User: A target tyrosine sits at the end of a helix, beside a stretch of hydrophobic surface. What protein is this, and what binds it?

Model: It is a thiamine pyrophosphate enzyme N-terminal TPP-binding domain-containing protein from a Thorarchaeota archaeon, paired with a designed 63-residue minibinder. The structures are models, so every binding effect is a prediction, not a measurement.

User: Here is the target: MNTTKFGVPGSLLKDHIGDADIPCTDEGEAMAMACGAWLAGKEPSVYMQNSGLGNCVDIITSLYKPYKIPLPKLLLSLRRKPEHHRFMGSITVKLLRLLEYPQGKVTIIEEK

And the starting binder: MTEAEKEADKLEKRATKKLLKNYDDDDDDDLTEEEKEERLETARYWARTAARQYILRLYKKNQ

The first trial is T49D. The binder's T49, in helix 2, grazes target A32 and M33. What affinity change is expected?

Model: A large decrease, with no reliable binding pose. A charged carboxylate is probably costly beside those nonpolar side chains.

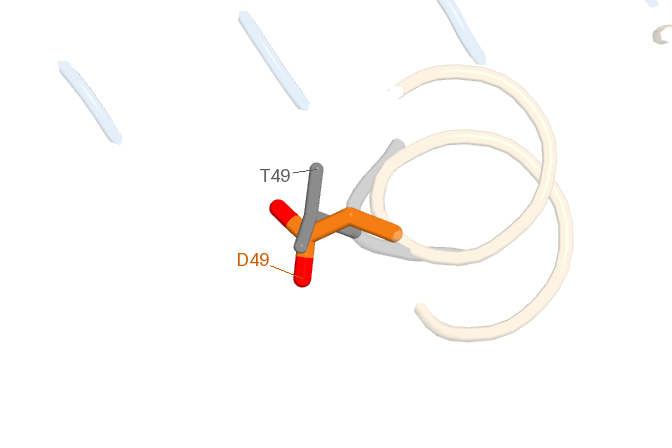
T49D, with no target residue near enough to draw; close-ups show old side chains gray, new ones orange and target residues blue. These views use one predicted model apiece and draw its polar contacts as dashes; only those that persist from model to model count as bonds in the text.

User: R57, in helix 2, rests against target I22, hydrogen-bonds to P23's backbone and forms a salt bridge with E29. Does R57→V weaken or strengthen the grip?

Model: It weakens the predicted grip. Valine touches target M33, and binder A43 gains a backbone hydrogen bond to target Y67, but these apparently cannot replace arginine's polar contacts.

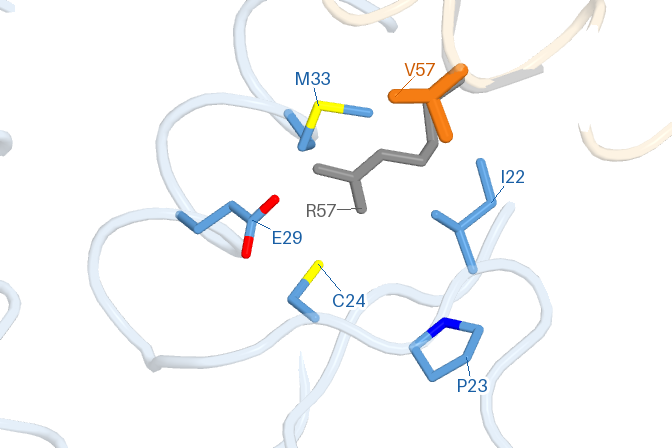
R57→V with target I22, P23, E29 and M33.

User: How does T49→L, at the position skimming target A32 and M33, compare with the current lead?

Model: It outperforms it in predicted affinity and becomes the lead. Leucine only skims the same pair, so contacts don't explain the gain. Its hydrophobicity and preference for helices may help.

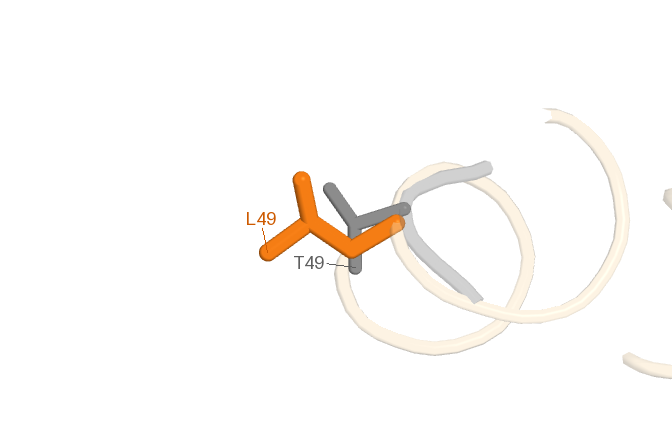
T49→L, with no target residue within drawing range.

User: N22, in helix 1, touches target Y67 and hydrogen-bonds to its backbone. W46, in helix 2, contacts target I59, S62 and L63, hydrogen-bonding to S62's backbone. What is expected of N22→M/W46→F?

Model: A steep drop in affinity, and no convincing pose. Both mutations remove side-chain hydrogen-bonding groups, a plausible cause, though their effects cannot be separated.

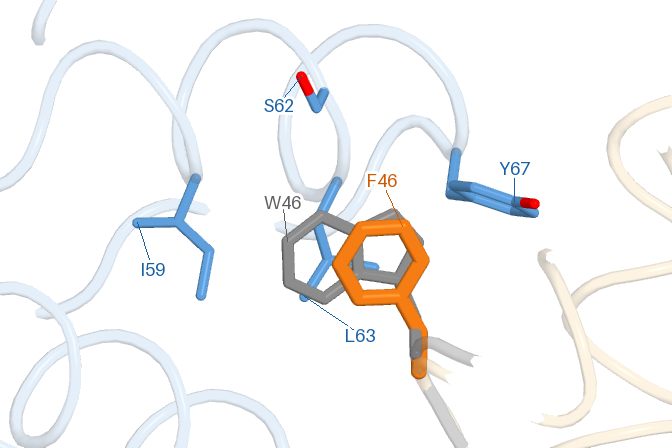
W46→F with target I59, S62, L63 and Y67.

User: In helix 1, K18 lies against target W38 and L39, and Y23 against P66 and Y67. Does K18→M/Y23→E loosen or tighten binding?

Model: It tightens predicted binding, and both mutations carry forward. M18 keeps the same partners, E23 keeps only Y67, and binder T42 loses its hold on Y67. Uncharged methionine may suit that hydrophobic patch better, but neither mutation is isolated.

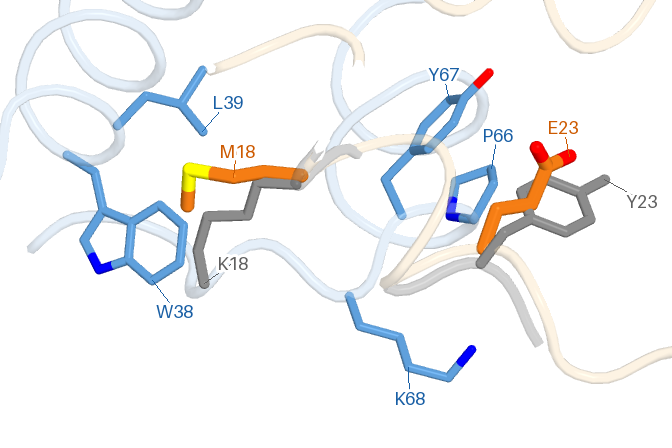
K18→M/Y23→E with target W38, L39, P66 and Y67.

User: A50, in helix 2, sits against target C35. How does A50→H measure up to the current lead?

Model: Its predicted affinity falls far short. Histidine meets target A32 and L63 instead, while binder L19 and A51 pick up target L39, and binder Y54 picks up M33. The ring probably crowds a tight space and shifts the binder.

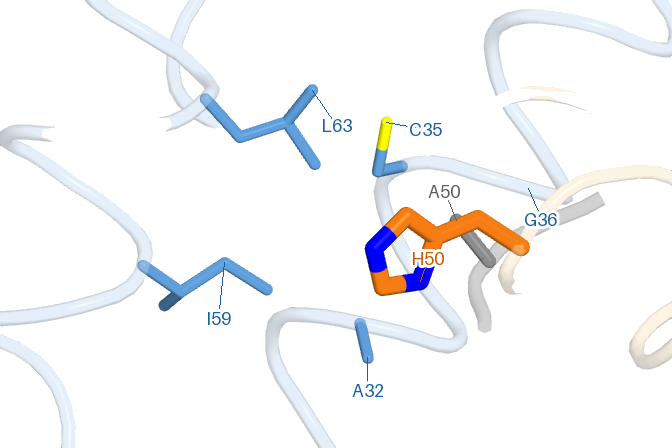
A50→H with target A32, C35 and L63.

User: A43, also in helix 2, just brushes target Y67. What change is expected from A43→Y?

Model: A large loss of affinity, with no dependable pose. There may be no room for an aromatic ring here.

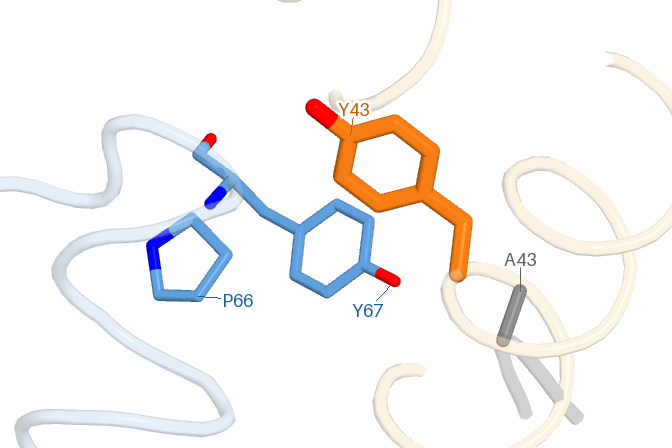
A43→Y with target P66 and Y67.

User: T42, in helix 2, now only grazes target Y67, and A50 touches target C35. Is the grip weaker or stronger with T42→I/A50→T?

Model: Stronger, by prediction, and this becomes the current lead. I42 still only grazes Y67, while T50 contacts both A32 and C35. Threonine may fill the space without crowding it, although either mutation could supply the gain.

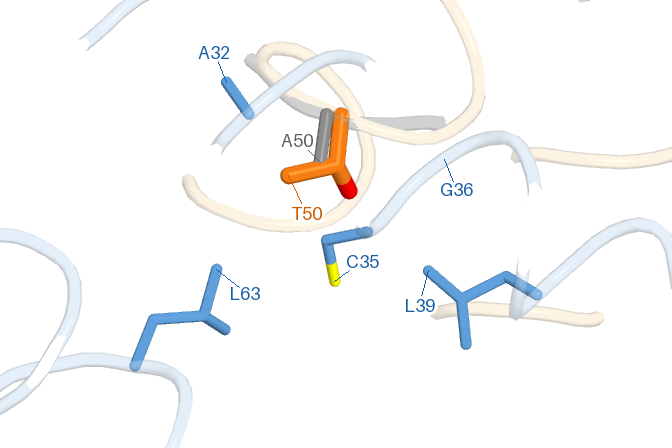
A50→T with target A32, C35, G36 and L39.

User: K6, in helix 1, has no lasting target contact. How does K6→R compare?

Model: It closely matches the lead's predicted affinity and is not kept. Arginine preserves the charge and also stays off the target.

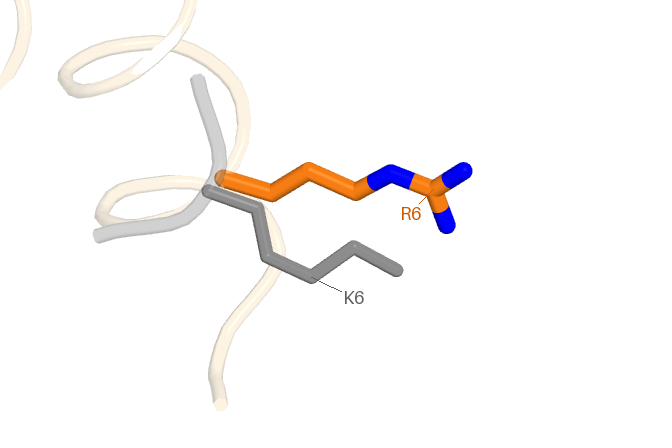
K6→R, with no target residue close enough to show.

User: D27, in the binder's loop, has no stable target partner. What is the expected change for D27→N?

Model: None to speak of, so the lead stands. Asparagine finds no partner either, and this charge seems unimportant.

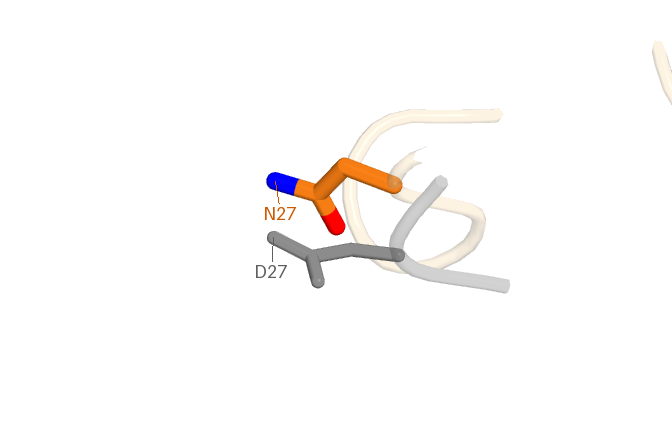
D27→N, with no target residue in drawing range.

User: T50 nestles against target A32 and C35. Does T50→I weaken or strengthen the hold?

Model: It greatly weakens the predicted hold. Isoleucine touches target C35, L39 and L63, and the interface rearranges. Binder R14 gains a hydrogen bond to L39's backbone, and binder Y54 and R57 reach target M33. Meanwhile, binder N22, W46 and R57 lose contacts with target K68, Y67 and I22, respectively. As with histidine, excess bulk is the likely problem.

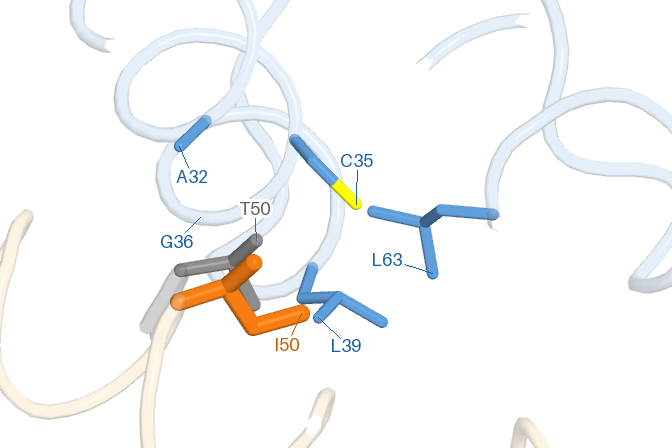
T50→I with target A32, C35, L39 and L63.

User: M18 leans on target W38 and L39, while E41, in helix 2, makes no steady target contact. Where does M18→Q/E41→K stand against the current lead?

Model: About level in modeled affinity, so neither is adopted. Q18 barely reaches that pair, and K41 stays clear. Close hydrophobic packing at 18 seems dispensable, unless K41 compensates.

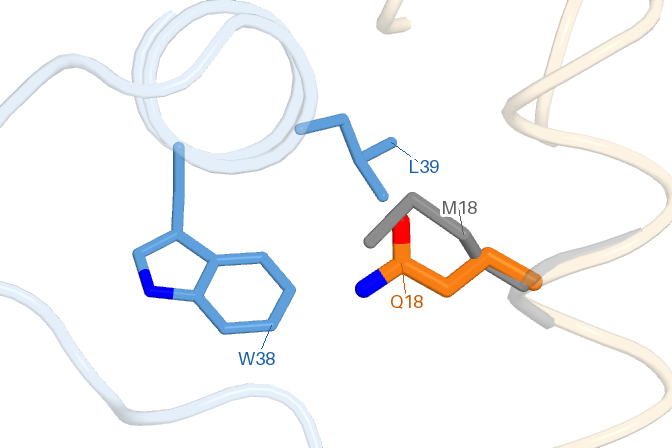
M18→Q with target W38 and L39.

User: E3, early in helix 1, has no regular target contact. What should I expect from E3→K?

Model: Essentially no predicted change, and the lead stays. Lysine also misses the target, probably why reversing the charge matters little.

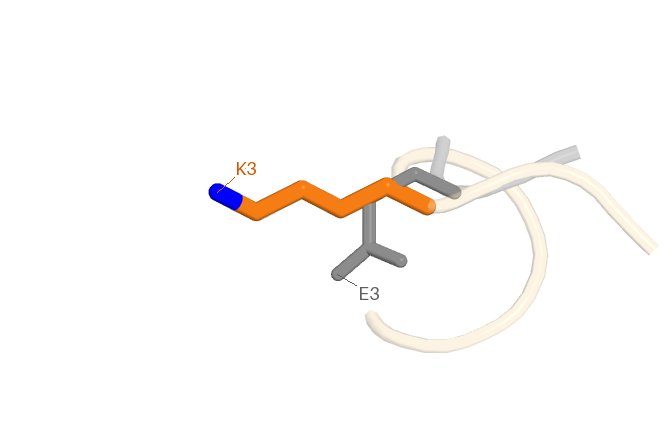
E3→K, with no target residue near enough to appear.

User: In helix 2, Q53 touches target M33, and Y54 spans target F6, I22, G36, A37 and A40. Does Q53→S/Y54→M loosen or tighten the grip?

Model: It loosens the modeled grip. S53 retains M33, while M54 gains M33 but loses I22 and A40. Binder D24, A51 and L58 pick up target K68, L39 and I22, respectively, and binder N22 loses its backbone hydrogen bond to K68. Methionine probably covers this surface less well than a ring, though S53 may contribute.

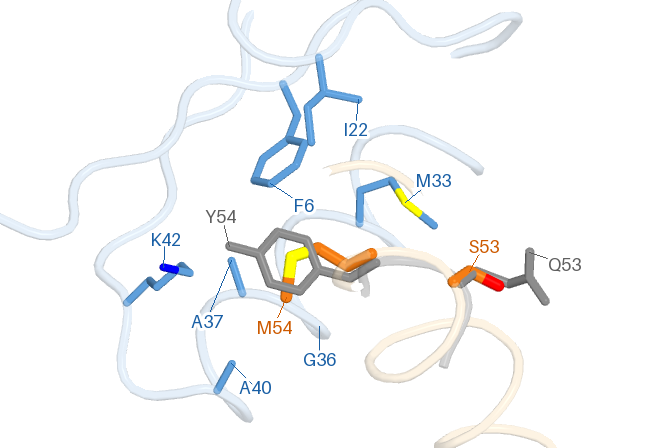
Q53→S/Y54→M with target F6, I22, M33, G36, A37 and A40.

User: Binder loop residues D28 and D30 make no persistent target contacts. How does D28→P/D30→K compare with the lead?

Model: Predicted affinity is about the same, so they are not carried forward. Neither new residue engages the target, suggesting a tolerant loop.

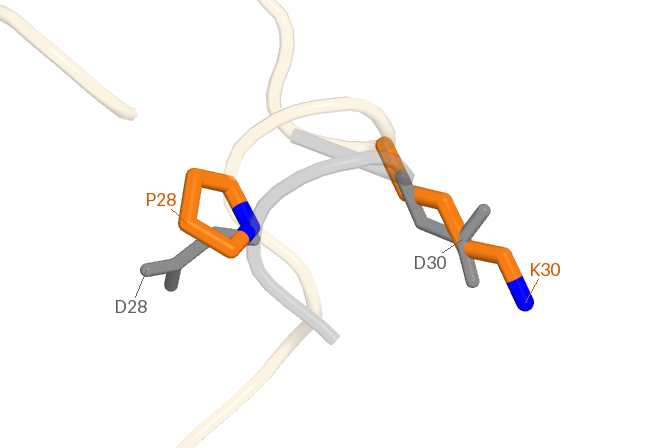
D28→P/D30→K, with no target residue close enough to draw.

User: L19, in helix 1, contacts target Y67 and I69, and Y54 covers the patch around target G36. What affinity change is expected for L19→F/Y54→S?

Model: A large decrease. F19 adds target L39 and L63, but S54 reaches only M33 and G36. Binder L11 gains target L39, binder Q53 loses M33, and binder R57 trades I22 for M33. Serine likely leaves the patch underfilled, though phenylalanine could also disturb the fit.

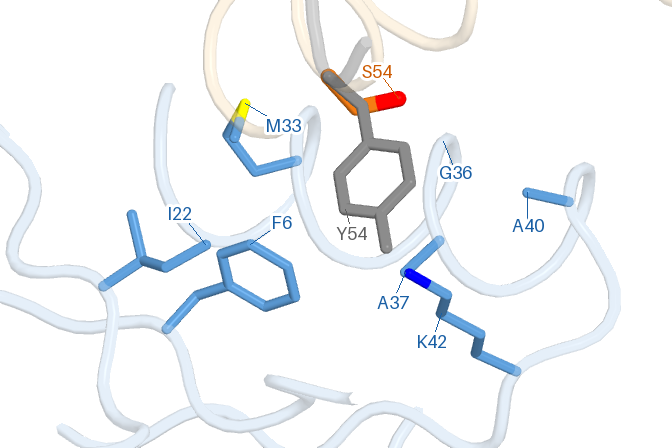
Y54→S with target F6, I22, M33, G36, A37 and A40.

User: Which design is best overall?

Model: The one carrying K18→M/Y23→E/T42→I/T49→L/A50→T, predicted to bind far better than the start, with a confidently modeled interface: MTEAEKEADKLEKRATKMLLKNEDDDDDDDLTEEEKEERLEIARYWARLTARQYILRLYKKNQ

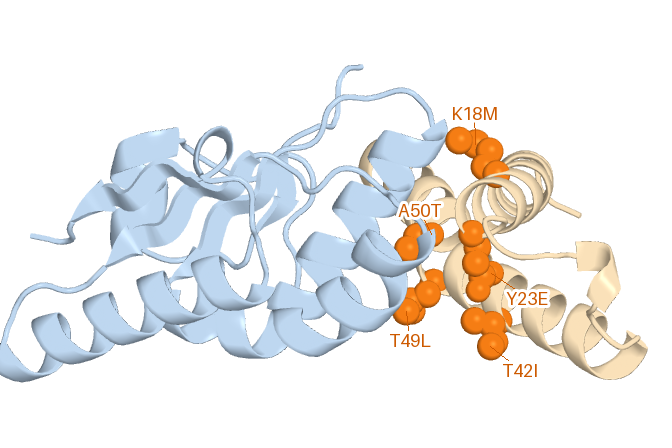
The final complex, with the target pale blue, the binder pale orange and side chains differing from the start as orange spheres.

User: What does this target want from a binder?

Model: The predictions favor arginine at binder position 57, reaching target E29 and the P23 backbone. They also favor keeping Y54 over target F6, I22, G36, A37 and A40, W46 against target I59 and L63, and N22 hydrogen-bonded near target Y67, although those three change only in paired mutations. Binder L11, A15 and L19 add nonpolar packing, while positions 3, 6 and the tested loop sites appear tolerant.

Near target A32, M33 and C35, the models prefer leucine at binder 49 and a small residue, threonine or alanine, at 50. They argue against aspartate at 49, histidine or isoleucine at 50, and tyrosine at 43.